Client: The target is the ancillary SecYEG translocon subunit from Gammaproteobacteria.

Target sequence: MEDLSEEERLEALHRWWKTNKQSAFLGVLLGLAMVGAWNMWQNNRRGTVEQASNLYQQLLKASEARQTDPALKLSERLIEQYGSTSYAEYARLFLAKAKADKGDLAGAKQALEQALAKSHDDNLKALARLRLGRALLAGGETDVALKLIEPVTEQQTGKLAGLYEELKGDLYAAAKRPADARLAYGKAKELGENSPLLELKLNDLPGTAN

Starting minibinder: MKWDKKSYKIIVEYLERLKKEGLITEEQIKELLEKYGDTSLSEFFKPLDAIAIFDDGDYSDEDLAKFLLKKLKEK

Backbone model:
């Protein structure tokens, strides 16, 4: 009874193997193919990020050394070839700086617009927005800059809150709103902006001397 | 000139520091003051607006002098 039951179980397993061995092989082959594809995809991703990181280190060095043409080319390569990496997000800020250093203010503005639109990092967005507002002011687009900057909350500015208030002051002064400019500069000082330049801007406002 | 005494002193001290560093000449200081001294301070700082866009501590005195002189020559 037990021997016949064990023999029946062994024969059932053998019949199952004969009937299903093609499906078992296909399942194993599919599983190996999926693991292989996953490993290749993971290795490709690691290689791309490593290449982008190496390029970014070269960009940092070129920027610190004030090598504008290399910084421009490295920034463009990071954006074009490694656009899926976070290094490309930072590269847009370096591109904007390199273009401004070459006197291409319009190109700098465009790069800052892209940095703001495409970034997933709130700190990078805050910096890009600040610099874009400054670029718009420099180009005489004061009303556009005000629309960009005025609705921004202090939570969105983070550590840049004082710089945002100074920019508001600059924008109000350019818009011939000296009372609003004086309030914004005062808030910038309250937030830690105490440079001699800020005092000169305050002194330049029409009306009362402060 | 339109600048008050305190603002004038601050600007001249800054330009003299750039001169002491060899980045600008006495003649270029005179040209800057002549060109902008009878204008508002905001107009004087307009040649520095491009540097101010990216000035999170990234610009040296050499960079500031370079941009200032570049803007002086544009007219």
């Amino acid at each position: 009874m037990e021997d016949l039951s064990e023999e029946e179980r062994l024969e059932a397993l053998h019949r199952w193997w004969k009937t299903n061995k093609q499906s078992a092989f296909l399942g194993v082959l599919l599983g190996l193919a999926m693991v292989g594809a996953w490993n290749m995809w993971q290795n490709n991703r690691r290689g791309t990020v490593e290449q982008a990181s190496n390029l970014y280190q070269q960009l940092l060095k070129a920027s610190e050394a004030r090598q504008t043409d290399p910084a421009l080319k490295l920034s463009e390569r990071l954006i074009e070839q490694y656009g899926s990496t976070s290094y490309a997000e930072y590269a847009r800020l370096f591109l904007a700086k390199a273009k401004a250093d070459k006197g291409d203010l319009a190109g700098a503005k465009q790069a800052l617009e892209q940095a703001l639109a495409k970034s997933h990092d709130d700190n990078l967005k805050a910096l890009a927005r600040l610099r874009l507002g400054r670029a718009l002011l420099a180009g005489g687009e004061t009303d556009v800059a005000l629309k960009l900057i005025e609705p921004v909350t202090e939570q969105q500015t983070g550590k840049l809150a004082g710089l945002y208030e100074e920019l508001k002051g600059d924008l109000y002064a350019a818009a011939k709103r000296p009372a609003d400019a004086r309030l914004a500069y005062g808030k910038a000082k309250e937030l830690g902006e105490n440079s001699p330049l800020l005092e000169l801007k305050l002194n330049d406002l029409p009306g009362t001397a402060n | 000139m339109k600048w008050d005494k305190k603002s004038y002193k601050i600007i001249v001290e800054y330009l003299e520091r750039l001169k002491k560093e060899g980045l600008i000449t006495e003649e270029q200081i005179k040209e800057l003051l002549e060109k902008y001294g009878d204008t508002s301070l905001s107009e004087f700082f307009k040649p520095l607006d491009a540097i101010a866009i990216f000035d999170d501590g990234d610009y040296s005195d050499e960079d500031l002098a370079k941009f200032l002189l570049k803007k002086l020559k544009e007219k």

Consultant: All structures and outcomes here are computed rather than measured, with each mutation's effect inferred from the predicted interface.

Client: The binder's D58 forms a salt bridge with target R131. Should I prioritize D58→S when choosing which binders to make?

Consultant: No, predicted binding falls, and the starting design remains the incumbent. The variant has no reliable pose. Serine cannot balance the arginine's charge, which may matter in this arrangement.

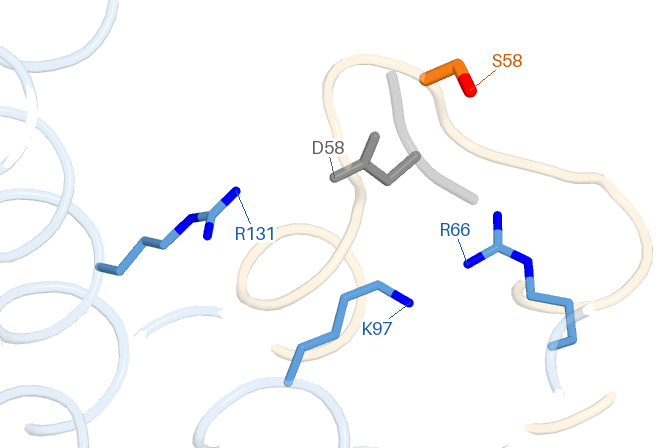
D58→S laid onto the earlier pose, with the old side chain gray, the new one orange, and target R66, K97 and R131 blue. Throughout, dashed lines are the polar contacts of just the one model drawn; the discussion ignores those that don't recur across predictions.

Client: Binder I10 and L41 rest against target L200, which I11 only grazes. L41 also meets target D204, with a backbone hydrogen bond. Up, down or flat after I10→V, I11→E and L41→A?

Consultant: Down, in the prediction, with no trustworthy placement. Smaller side chains and an added charge probably cover the target's leucine poorly, though no single mutation can be blamed.

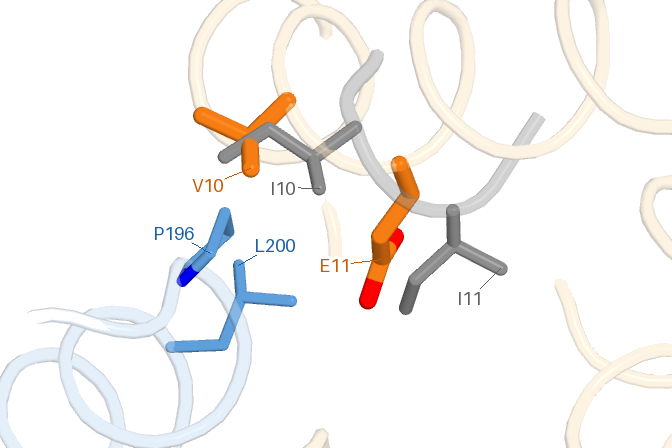
I10→V and I11→E near target P196 and L200.

Client: Say what I10→Q alone does, replacing that isoleucine against target L200.

Consultant: It is predicted to loosen the interaction. No dependable pose emerges, but a polar amide is plausibly a poor partner for leucine.

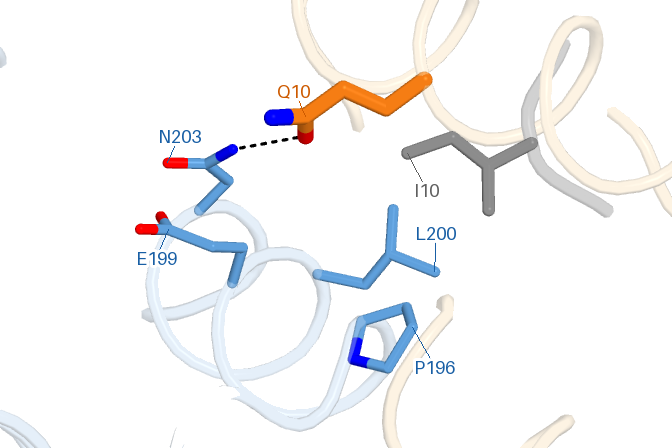
I10→Q with target P196, E199, L200 and N203.

Client: Binder I53 lies against target R131, R134 and A135, while D56 pairs with both arginines. Binder Y59 contacts target K97 and hydrogen-bonds to D101. Should I prioritize I53→D, D56→Q and Y59→H?

Consultant: No, expected binding falls, and the placement is uncertain. The new acid seemingly cannot make up for removing both a hydrophobic side chain and the loop's existing acid, but these effects aren't separated.

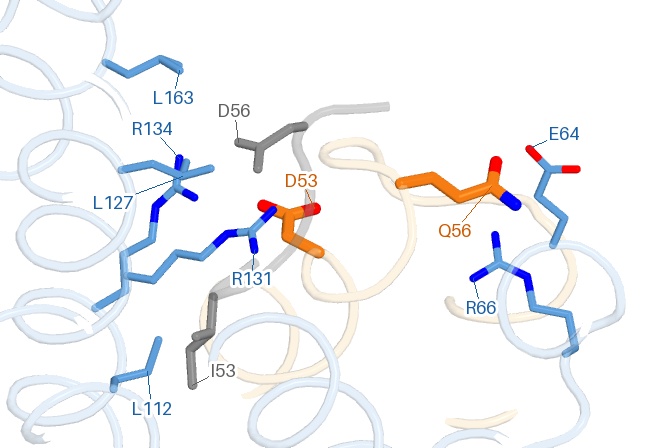
I53→D and D56→Q laid onto the earlier pose, near target L127, R131, R134 and L163.

Client: Binder D4 brushes target N203. In the third helix, L41 contacts target L200 and D204, and F45 covers target L197 and L200. Up, down or flat with D4→E, L41→F and F45→Q?

Consultant: Down, as modelled, with no convincing pose. Losing the ring at 45 or crowding position 41 could spoil the fit over the target's leucines.

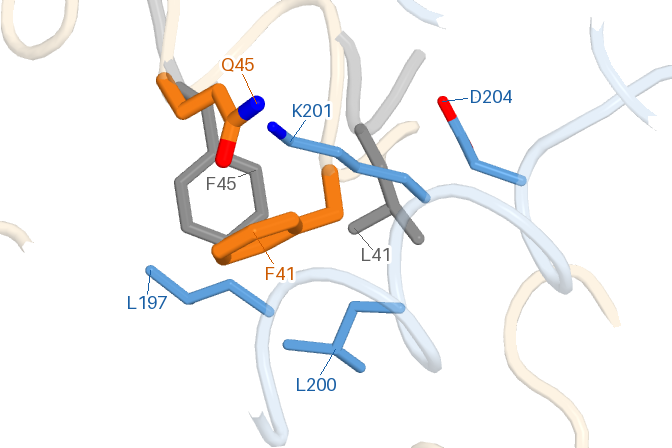
L41→F and F45→Q beside target L197, L200, K201 and D204.

Client: Q28, in the binder's second helix, makes no lasting target contact. What does Q28→R do to the interaction?

Consultant: It greatly tightens the predicted interaction, and this variant becomes the incumbent. R28 makes no lasting contact either, but the pose shifts. Binder Y14 gains target L197, while F45 leaves that leucine and gains target K201 and D204. Binder D58 loses its salt bridge, and Y59 its hydrogen bond. The effect looks indirect, and the contacts don't explain how arginine causes it.

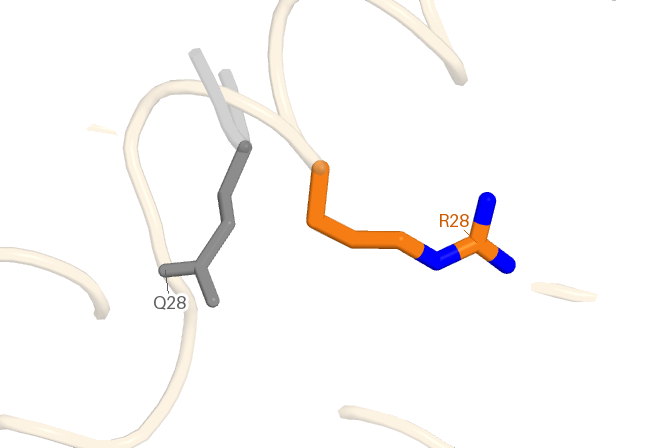
Q28→R with the old binder laid onto the new pose and no target residue close enough to draw.

Client: Binder I10 now contacts target P196 and L200, D56 still bridges target R131 and R134, and F67 skims target D121 and N123. Is I10→L with D56→E and F67→N a priority?

Consultant: No, computed binding falls. L10 keeps only target L200, and neither E56 nor N67 holds a steady contact. Glutamate preserves the charge yet loses the salt bridges, so side-chain length may matter, although the other mutations could contribute.

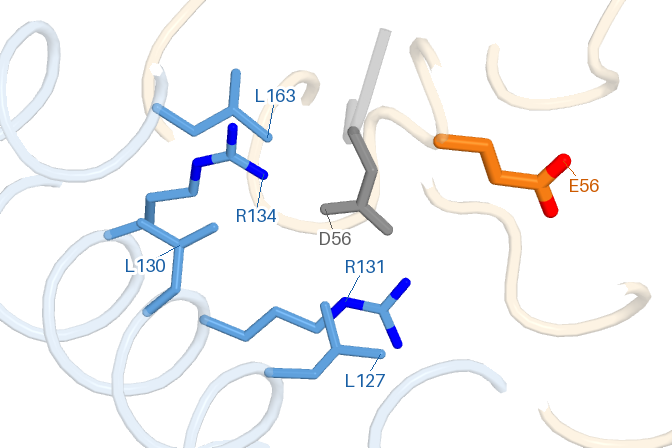
D56→E among target L127, L130, R131, R134 and L163.

Client: Binder Y14 sits on target L197, L23 grazes target K97, and L69 meets target Y56 and L60. Up, down or flat after Y14→Q, L23→Q and L69→H?

Consultant: Predicted binding goes down. Both glutamines retain the old contacts, but H69 only brushes target Y56, and binder D49 loses target A138. Weaker hydrophobic packing at 69 is one possible cause.

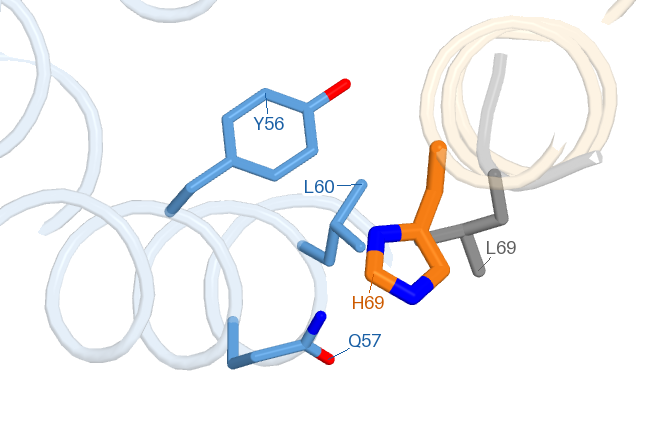
L69→H near target Y56, Q57 and L60.

Client: Say what Y14→L alone does, at that first-helix contact with target L197.

Consultant: It loosens the modelled interaction sharply. Leucine still reaches L197, but the binder's fourth helix changes contacts, with L69 losing target L60 and D61 gaining target F94. Tyrosine may help orient the binder, though the local contact doesn't explain so large a drop.

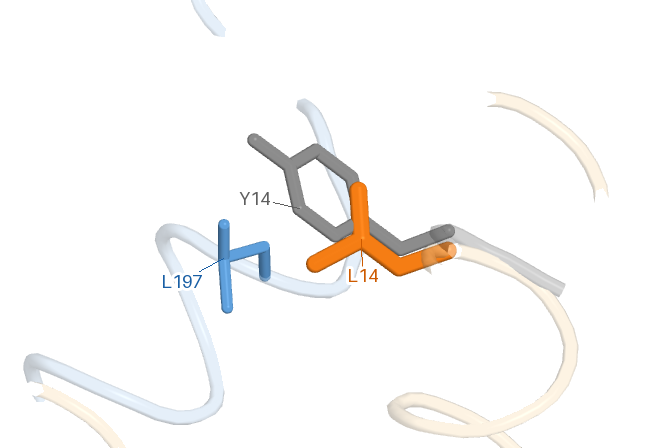
Y14→L beside target L197.

Client: Binder E21 lightly touches target R66, L68 rests on target Y90, and K71 skims target Y90 and D121. Should I prioritize E21→N, L68→F and K71→L?

Consultant: There's no particular reason to, since predicted binding is about unchanged. The incumbent stays. F68 contacts target Y90, L93 and F94, L71 contacts target Y56, S86, Y87 and Y90, and each adds a backbone hydrogen bond. Extra contacts evidently need not improve a design.

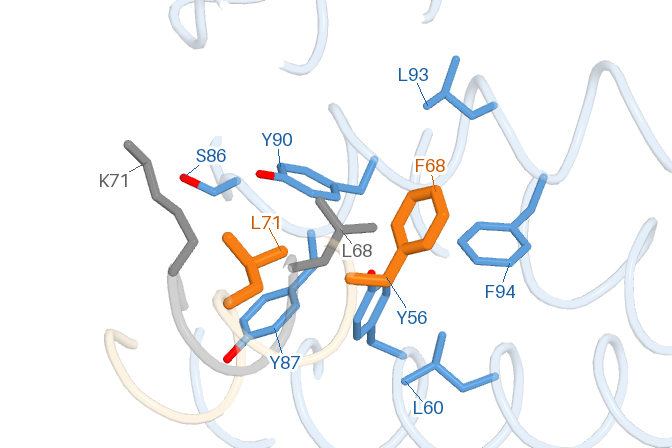
L68→F and K71→L with target Y56, S86, Y87, Y90, L93 and F94.

Client: Binder F45 lies across target L200, K201 and D204, D56 pairs with target R131 and R134, and L64 meets target L127. Up, down or flat for F45→N, D56→A and L64→Y?

Consultant: Far down, by prediction. N45 only grazes target D204, and A56 cannot form salt bridges. Y64 hydrogen-bonds to target Y90 and D121, but that apparently cannot offset losing both aromatic packing and charge pairing.

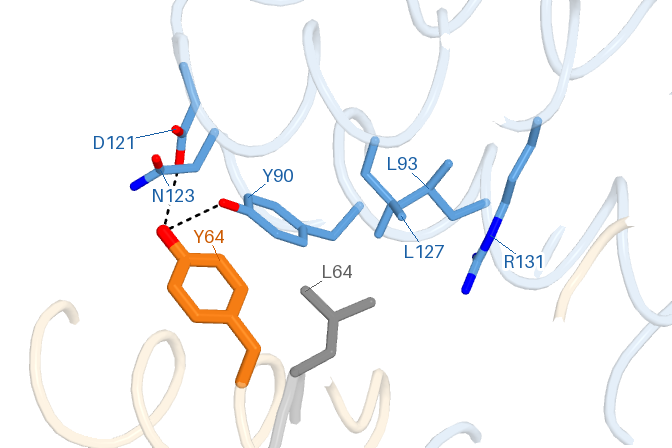
L64→Y near target Y90, D121 and L127.

Client: Binder Y14 and L48 both lean on target L197, and D56 holds the two target arginines. What do Y14→F, L48→F and D56→N do to the interaction?

Consultant: They are expected to loosen it greatly, and no reliable pose remains. Asparagine has roughly aspartate's shape without its charge, making it a suspect, but the missing hydroxyl at 14 or added bulk at 48 could also matter.

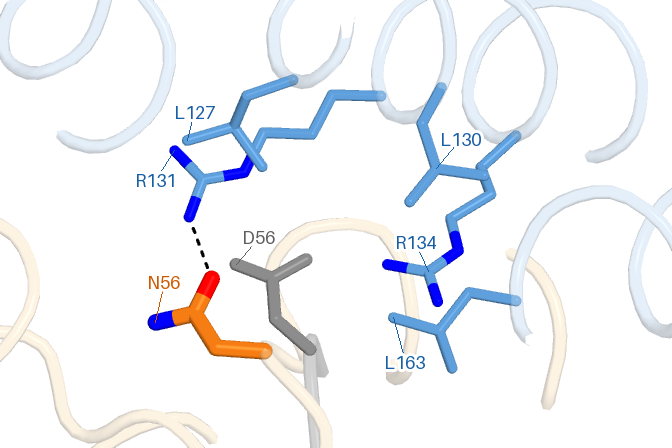
D56→N with target L127, R131, R134 and L163.

Client: Binder D49 contacts target L137 and A138, close to the like-charged target D170. Binder D63 has no steady partner, and K71 skims target Y90 and D121. Should I prioritize D49→N, D63→I and K71→L?

Consultant: Yes, predicted binding rises, and all three join R28 in the new incumbent. N49 keeps its packing, presumably without the repulsion. I63 reaches target N123 and L160, and L71 settles on target S86 and Y87. The pose shifts, with binder E62 gaining a salt bridge to target K159 as binder D61 loses one to target R131. Charge relief and new hydrophobic contact may both help, but neither is isolated, and K71→L also appears in the earlier flat variant.

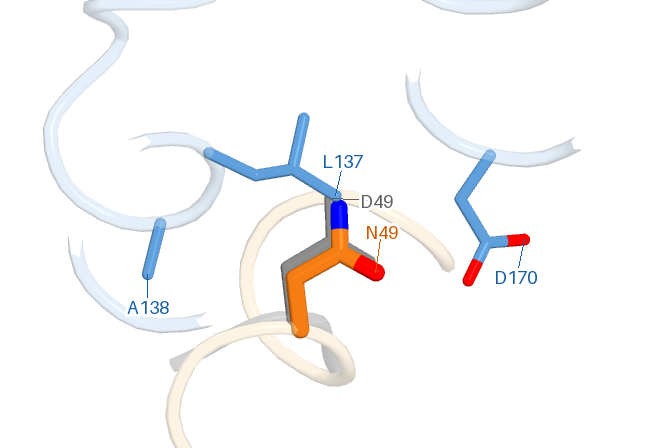
D49→N beside target L137, A138 and D170.

Client: A52, in the binder's third helix, just reaches target R134. Up, down or flat after A52→Y?

Consultant: Down, as computed. Tyrosine lies against R134, makes a backbone hydrogen bond to it, and hydrogen-bonds to target D170. Those gains don't explain the decline, though accommodating a large ring may carry a cost.

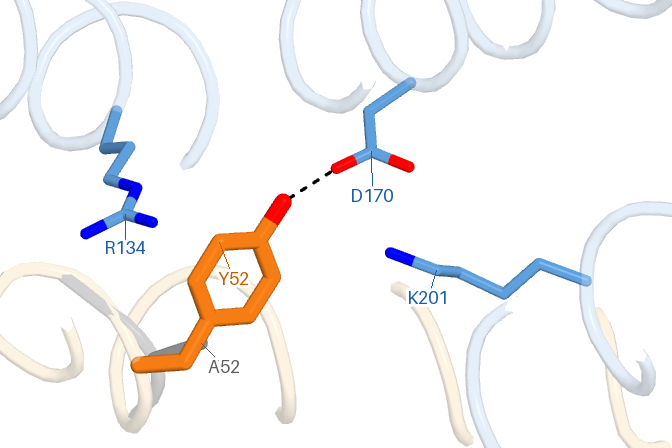
A52→Y with target R134, D170 and K201.

Client: L68, in the binder's fourth helix, now rests on target Y56. Say what L68→Y does.

Consultant: Nothing notable. The predicted interaction holds, and the incumbent keeps leucine. Y68 merely brushes target Q57, while binder L64 gains target F94, suggesting some tolerance at this position.

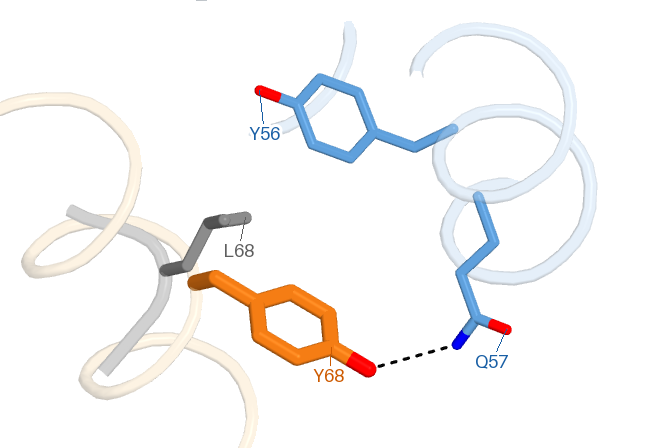
L68→Y near target Y56 and Q57.

Client: Binder I11 contacts target L200, D56 meets target L127 while bridging R131 and R134, and binder E62 pairs with target K159. Should I prioritize I11→V, D56→L and E62→Y?

Consultant: No, modelled binding falls. The pose shifts, and V11 hardly reaches target L200. L56 and Y62 still touch target L127 and K159 respectively, but their salt bridges are gone. Packing probably cannot replace charge pairing here, though the mutations aren't separated.

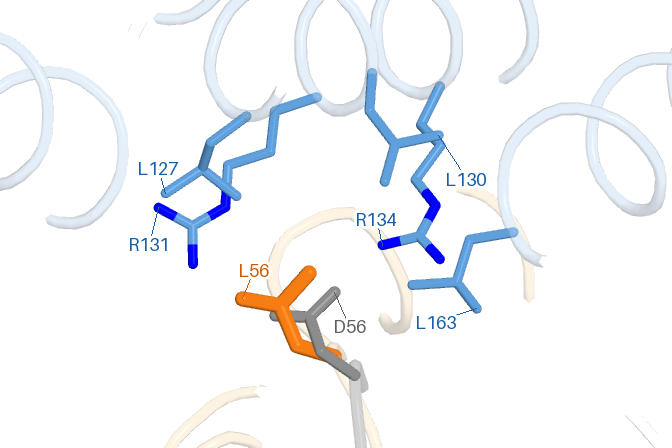
D56→L with the old binder laid onto the new pose, near target L127, R131 and R134.

Client: Which design is best overall?

Consultant: The incumbent carrying Q28→R, D49→N, D63→I and K71→L. It is predicted to bind far better than the start, with a confidently modelled interface.

Its sequence: MKWDKKSYKIIVEYLERLKKEGLITEERIKELLEKYGDTSLSEFFKPLNAIAIFDDGDYSDEILAKFLLKLLKEK

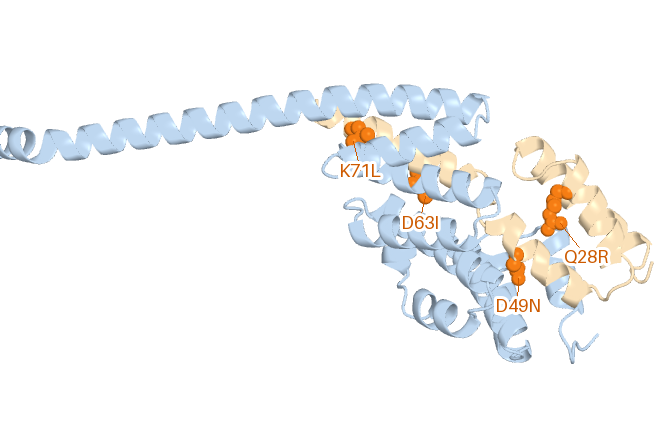
The whole final complex, with the target pale blue, the binder pale orange, and side chains that differ from the start as orange spheres.

Client: What does this target want from a binder?

Consultant: The predictions favor hydrophobic cover over target L197 and L200, supplied by binder I10, I11, Y14, L41, F45 and L48. Single mutations support isoleucine over glutamine at 10, and tyrosine over leucine at 14.

Around target R131 and R134, they favor binder I53 and F54 for packing and aspartate at 56 for salt bridges. Every variant replacing D56 fares worse, though always alongside other mutations.

The favored design also places neutral N49 near target D170, acidic E62 against target K159, and hydrophobic I63, F67 and L71 along target L160, Y90 and Y87 respectively. It keeps binder R28, whose large predicted benefit remains unexplained.

The predictions argue against polar replacements over the target's leucines, removing the acid at binder position 56, and tyrosine at 52. They also caution against choosing a variant simply because it makes more contacts.